The target is a DUF5675 domain-containing protein from Bacteroidota.

Target sequence: MKLELIRTYFPNGTNGTIFLNGKILCYSIELPWHNNLSRISCIPEGTYELRKRYSPKYKWHLLLNNVPNRQLILIHVANDAKKELKGCIAPVSLLTAEGKGLESRIALKKINAIVFPELDQNKSRTPPSTSGTITSFLTIKS

Starting nanobody, numbered sequentially along the chain: QVQLVESGGGLVQAGGSLRLSCAASGSIFDIVSMGWYRQAPGKQRELVAAIFPLGLINYADSVKGRFTLSRDNAKNTVYLQMNSLKPEDTAVYYCNVRQRERYWGQGTQVTVSS

Here is the predicted structure of the unmutated complex.
Amino acid sequence: MKLELIRTYFPNGTNGTIFLNGKILCYSIELPWHNNLSRISCIPEGTYELRKRYSPKYKWHLLLNNVPNRQLILIHVANDAKKELKGCIAPVSLLTAEGKGLESRIALKKINAIVFPELDQNKSRTPPSTSGTITSFLTIKS
Amino acid sequence: QVQLVESGGGLVQAGGSLRLSCAASGSIFDIVSMGWYRQAPGKQRELVAAIFPLGLINYADSVKGRFTLSRDNAKNTVYLQMNSLKPEDTAVYYCNVRQRERYWGQGTQVTVSS
Repeated sequence: MKLELIRTYFPNGTNGTIFLNGKILCYSIELPWHNNLSRISCIPEGTYELRKRYSPKYKWHLLLNNVPNRQLILIHVANDAKKELKGCIAPVSLLTAEGKGLESRIALKKINAIVFPELDQNKSRTPPSTSGTITSFLTIKS
Repeated sequence: QVQLVESGGGLVQAGGSLRLSCAASGSIFDIVSMGWYRQAPGKQRELVAAIFPLGLINYADSVKGRFTLSRDNAKNTVYLQMNSLKPEDTAVYYCNVRQRERYWGQGTQVTVSS
């Protein structure tokens, strides 16, 4: 499965459009680009494997694997990037301003509803086949 | 597929004005941005102005206050009003539409004489 995030960088936030197989699925907000500095920058452009992760705070959620010099880059809810994000990506249903949007929970449910079933197939009771391993990616570019 | 039709370029004296237009047709949906880039001889292509969803607009610093980008959503057309033109604005101006892919117009020459 290929998710693509097409970014536009602004001084006060980074806005994005998330495509699934060439069609818009939802939008996104992130921090501005500040040279990948932890807790103040959005992450570098690139292709990242998505992994399903559990925590008591967020329950099941998506983690971006192998982000250069960053840890725990998640896809989670936020409507205001500067107030609520420290490098993570927040899907939104509607963009309202630089780094701001609405209905993040609804957009996150859309993404999780598509990606979680793909990742859950790797945990089938039948022995997984290496040729049958399902991997989901997020490609971030501008 | 998206087709772009540019118009409005030409020769103008310094201090003058031109208005560029770019009409987009074809599979016009899911637009990320529309706008204008320019390329002077021997230079790299550079952003002039682009409009994004909800009317957010980026301008190159060199054109702020002189150029105004606007959009007619009903016609899928963007307009670039260029005022107080300088010889340094001489370039080929390219319309750009960004969806998942990038689409370019053929370019229109703008020449500003001193």

All structures and binding effects described here are predicted by computation, not measured.

## Mutant 1

What happens when the starting nanobody, our first template, receives V32M+L56F+Q99W?

Prediction: Computed binding goes down. These edits put a larger hydrophobic side chain into each binding loop: CDR1, CDR2 and CDR3. Neither template nor mutant has a reliable placement on the target, so no contact explains the drop. The template stays.

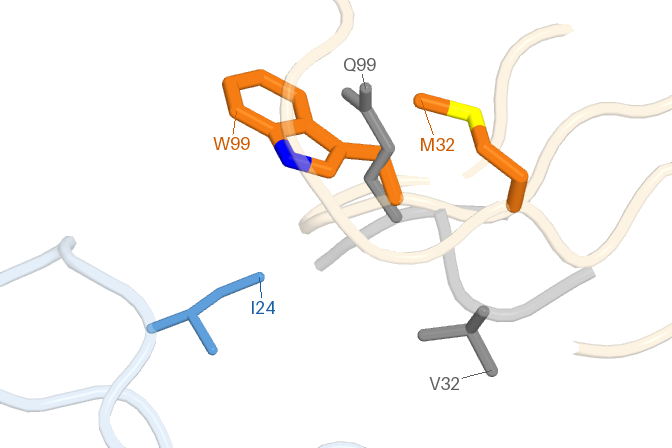
V32M and Q99W near target I24, with old side chains in gray, new ones in orange and target residues in blue. Each close-up shows one of several predicted models, with close polar atoms joined by dashes; some don't hold up in repeat predictions, and the text doesn't count them.

## Mutant 2

How does F52W+L56I+N58Y, entirely within CDR2, fare?

Prediction: The combination is predicted to be harmful. It enlarges one ring, adds another and moves the branch point of a leucine. The model still cannot place the binder with confidence, leaving the cause unclear and the template unchanged.

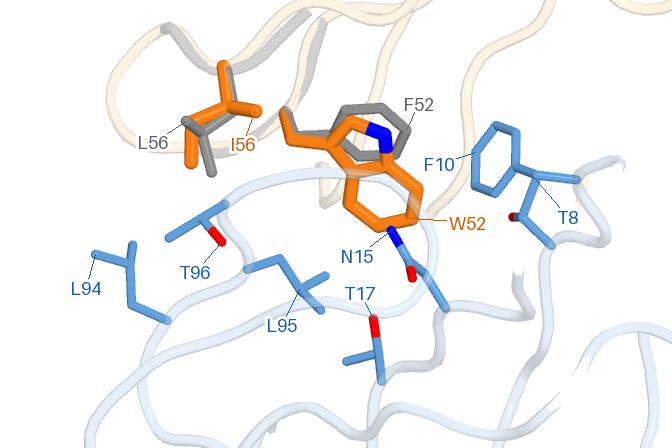
F52W and L56I, with target T8, F10, N15 and T17.

## Mutant 3

What about V32T+F52M+R100Y?

Prediction: These edits are predicted to impair binding. Position 32 gains a hydroxyl, 52 trades its ring for a flexible chain, and 100 in CDR3 trades a charge for a ring. With both poses uncertain, there are no contacts to compare, and we keep the template.

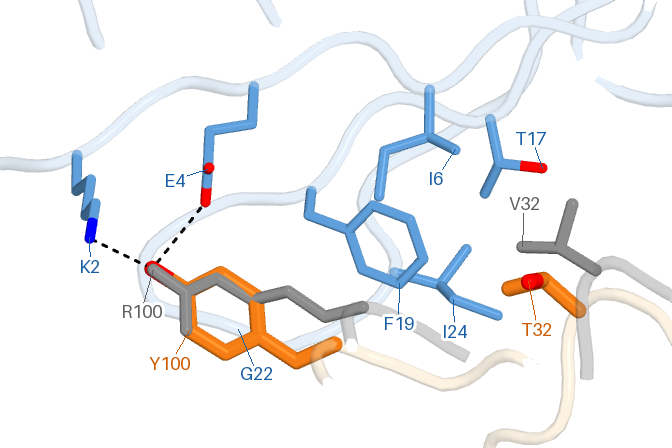
R100Y and V32T, with target I6, T17 and F19.

## Mutant 4

Where does D30E+F52L+R102M take us?

Prediction: Computed binding falls. The mutant lengthens an acid in CDR1, removes a ring from CDR2 and drops a positive charge from CDR3. No dependable interface emerges to explain the result, and the starting nanobody remains the template.

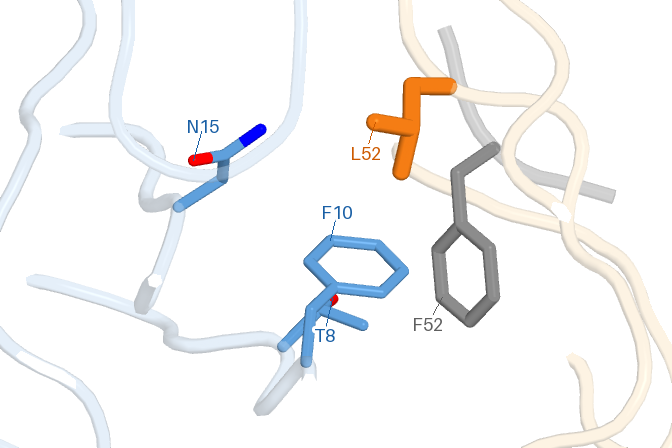
F52L, with target T8, F10 and N15.

## Mutant 5

What does I28L+V32I+R100S do?

Prediction: Computed binding goes up sharply, and a confident pose appears. In CDR1, I32 lies against I6, T17 and F19 on the target's strands, while L28 makes no consistent contact. In CDR3, S100 also rests on target F19.

Isoleucine's extra carbon may fill this largely hydrophobic patch better than valine, and serine may fit where arginine is too bulky. The edits arrive together, so none can claim the gain alone. All three enter the template.

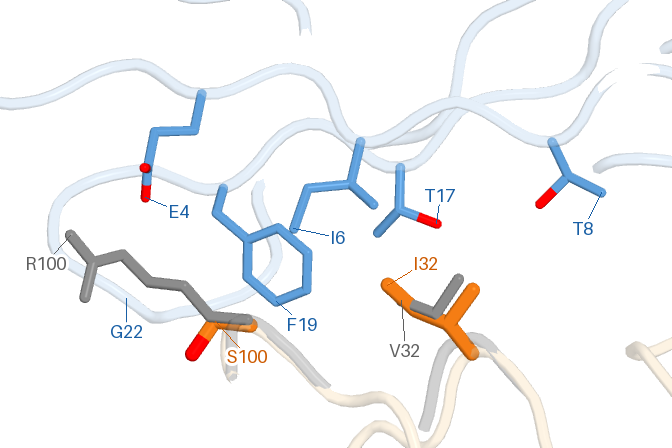
V32I and R100S, with target I6, T17 and F19.

## Mutant 6

How does this template respond to D30M+L54F+R102H?

Prediction: Binding is predicted to suffer badly, and the pose becomes uncertain. In the template, D30 touches target I24, L54 in CDR2 sits against target L95 and T96, and R102 hydrogen-bonds to the backbone of target S142. Histidine may be too short to make that bond, though the other edits could matter as much. The template stands.

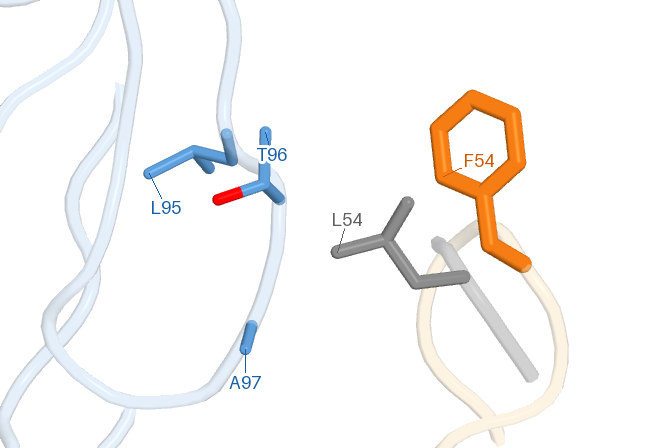
L54F, with target L95, T96 and A97.

## Mutant 7

What should we expect from F52L+S100R+R102Q?

Prediction: Computed binding drops steeply, with no reliable pose left. The template's F52 lies against target T8 and F10, where leucine would offer less flat surface. Arginine returns to position 100 and may crowd target F19, while glutamine replaces the R102 that reaches the target's S142 backbone. We carry none of these forward.

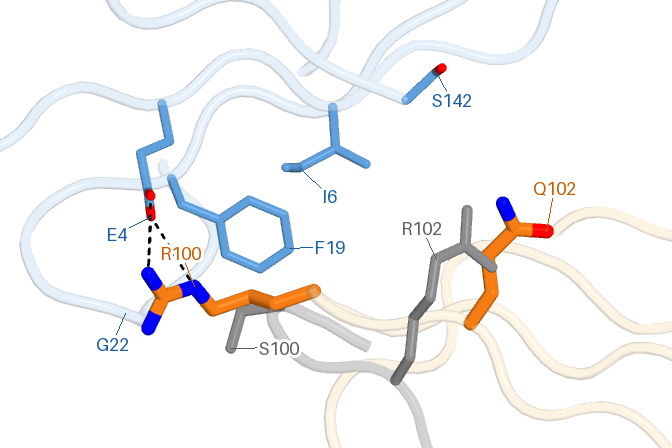
S100R and R102Q, with target I6, F19 and S142.

## Mutant 8

And if we try L56K+R98D+S100W?

Prediction: This set is predicted to be very harmful, and the binder loses its defined placement. Template L56 contacts target F10 and E98. R98, in CDR3, lies along target I6 and hydrogen-bonds to the S142 backbone, two jobs that a short aspartate probably cannot do. Tryptophan also adds considerable bulk where serine meets target F19. The template is unchanged.

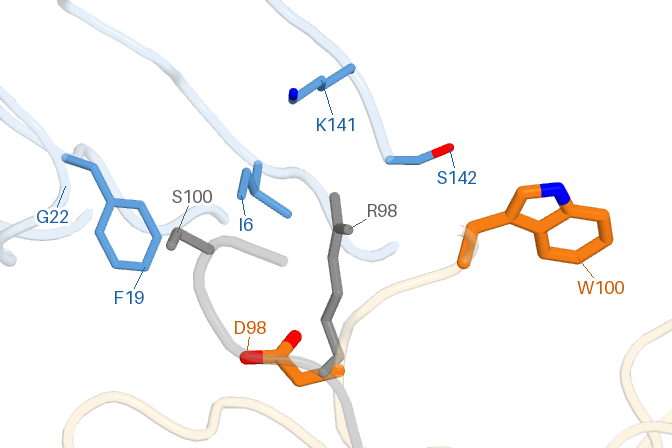
S100W and R98D, with target I6, F19 and S142.

## Mutant 9

What is the effect of L56T+R98Q+R102Q?

Prediction: Computed binding goes down a long way, and the pose is again unresolved. Both arginines that bond to the target's S142 backbone become glutamine, which can donate hydrogen bonds but is shorter and uncharged. Reach or charge may therefore matter, although threonine also offers target F10 less hydrophobic surface than L56 does. We keep the template.

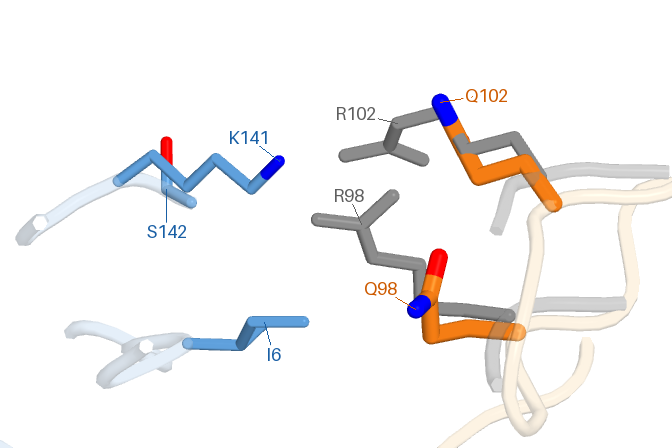
R98Q and R102Q, with target I6, K141 and S142.

## Mutant 10

How does F29D+L54Y+Q99K compare with the template?

Prediction: These edits are predicted to improve binding. F29 has no steady target contact, whereas D29 forms a salt bridge with target K23. Y54 keeps the leucine's contact with target L95 and gives up T96, but lies against N15 and hydrogen-bonds to it. K99, like the glutamine before it, only grazes target I6 and F19.

The unedited D30 also gains contact with target K23 and a hydrogen bond to the I24 backbone. The new polar interactions plausibly account for the gain, though their shares cannot be separated. This mutant becomes the template.

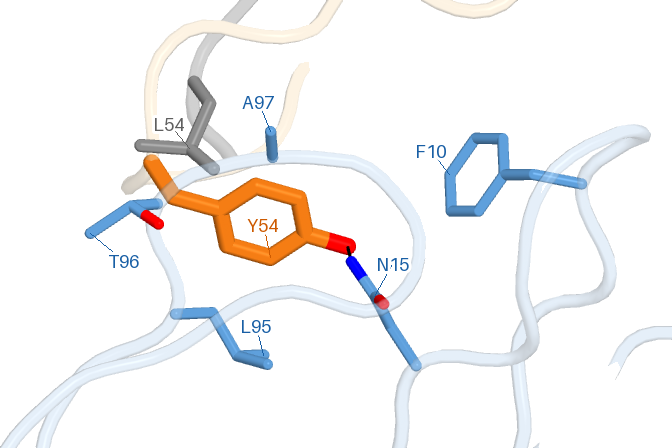
L54Y, with target N15, L95 and T96.

## Mutant 11

What comes of R98D+S100Q+R102N, all in CDR3?

Prediction: Computed binding falls heavily, and no trustworthy pose remains. Aspartate and asparagine are much shorter than the arginines that reach the target's S142 backbone, and glutamine needs more room than serine beside target F19. Either problem could unsettle the loop. The template stays.

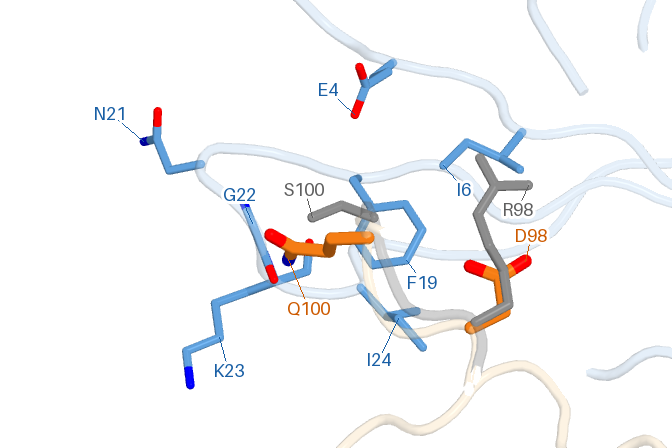
S100Q and R98D, with target I6, F19 and G22.

## Mutant 12

Where does Y54L+R98N+S100G leave us?

Prediction: The mutant is predicted to bind far more weakly, and its placement is uncertain. Leucine cannot make Y54's hydrogen bond to target N15, but mutant 5 holds a pose with L54, so suspicion also falls on CDR3. Asparagine lacks R98's reach toward target I6 and S142, and glycine leaves no side chain against F19. The template is retained.

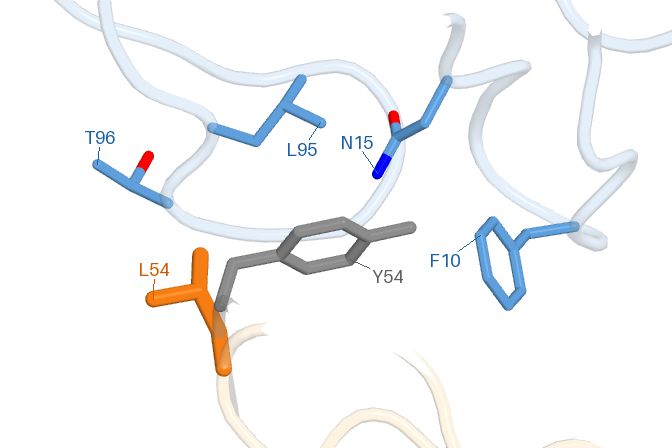
Y54L, with target F10, N15 and L95.

## Mutant 13

What happens with D30G+I32D+L56I?

Prediction: Computed binding goes down markedly, although a pose survives. G30 loses D30's salt bridge to target K23 and its bond to the I24 backbone. D32 hydrogen-bonds to target T17 and still touches F19, but leaves I6; a charge is probably costly on this hydrophobic patch. I56 leaves target F10 and merely brushes N15 and A97, and Y54's bond to target N15 disappears.

New hydrogen bonds form from R98 to target T8 and the R7 backbone, and from the S100 backbone to target K141. They evidently do not compensate, so the template stays.

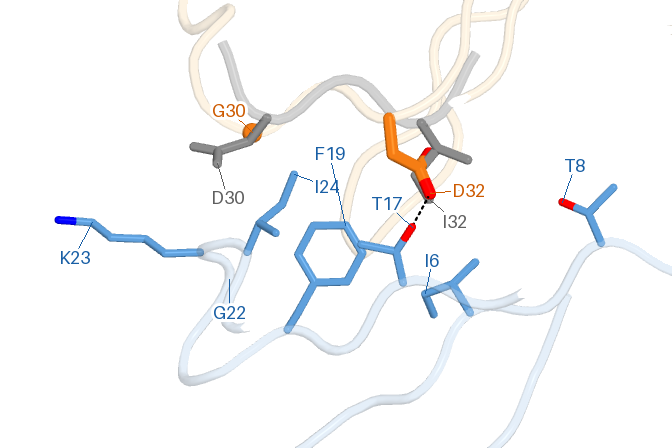
I32D and D30G, with target T17, F19, K23 and I24.

## Mutant 14

What do you expect of D30H+I32L+L56M?

Prediction: The edits are predicted to impair binding severely. L32 touches the same target residues as I32, and M56 keeps target F10 while adding A97 and E98. H30, however, only rests on target I24, without the K23 salt bridge or the backbone bond. Y54's bond to target N15 goes too. As in mutant 13, the lost polar links offer a likely explanation, and we keep the template.

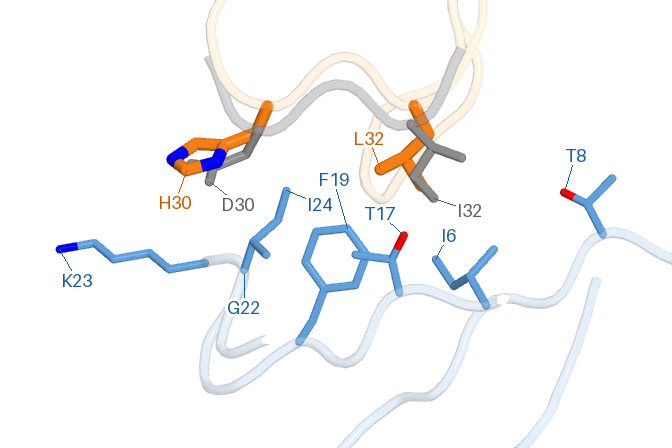
I32L and D30H, with target I6, F19, K23 and I24.

## Mutant 15

How does I32L+Y54K+R98E turn out?

Prediction: Computed binding plunges, and the pose can no longer be trusted. L32 retains its contacts in mutant 14, which points toward the other edits. Lysine removes the ring lying against target N15 and L95, and glutamate cannot donate R98's hydrogen bond to the target's S142 backbone. The template holds.

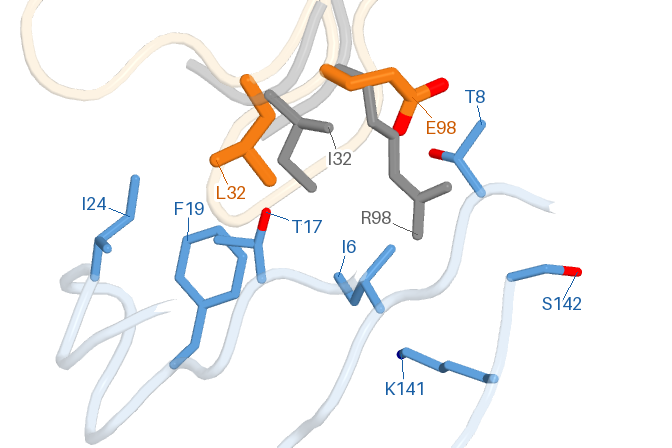
I32L and R98E, with target I6, F19 and S142.

## Mutant 16

What does D29Q+D30E+K99R do to binding?

Prediction: The combination is predicted to be harmful. Neutral Q29 has no steady contact in place of D29's salt bridge to target K23. E30 keeps the contact and backbone bond with target I24 but also loses K23, perhaps because the longer chain misplaces its charge. R99 skims target I6 and F19 just as lysine does. The two lost salt bridges probably explain the decline, and the template stays.

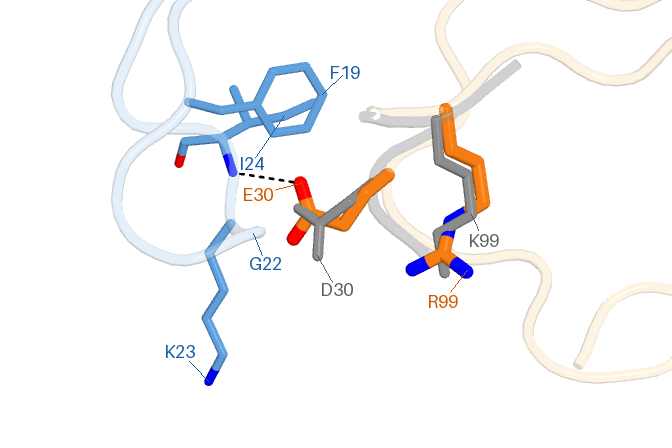
D30E and K99R, with target F19, K23 and I24.

## What the target wants

The best design is mutant 10, which carries I28L+F29D+V32I+L54Y+Q99K+R100S and is predicted to bind far better than the starting nanobody.

Its sequence: QVQLVESGGGLVQAGGSLRLSCAASGSLDDIISMGWYRQAPGKQRELVAAIFPYGLINYADSVKGRFTLSRDNAKNTVYLQMNSLKPEDTAVYYCNVRKSERYWGQGTQVTVSS

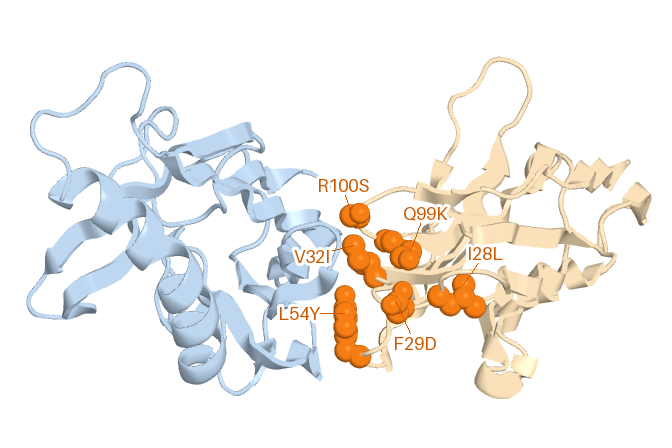
The whole final complex, with the target in pale blue, the binder in pale orange and side chains that differ from the start as orange spheres.

In CDR1, the predictions favor a hydrophobic isoleucine at 32 against target I6, T17 and F19, and aspartates at 29 and 30 paired with target K23, with D30 also bonding to the I24 backbone. In CDR2, they favor F52, L56 and N58 around target F10, and a tyrosine at 54 that touches target L95 and hydrogen-bonds to N15. In CDR3, they favor long arginines at 98 and 102 reaching the target's S142 backbone, and a small serine at 100 against target F19. Positions 28 and 99 make little contact.

The predictions argue against replacing either arginine, putting a bulky residue or glycine at 100, placing a charge at 32, or giving up the salt bridges to target K23. Every mutant combines several edits, so these preferences are inferences from combinations.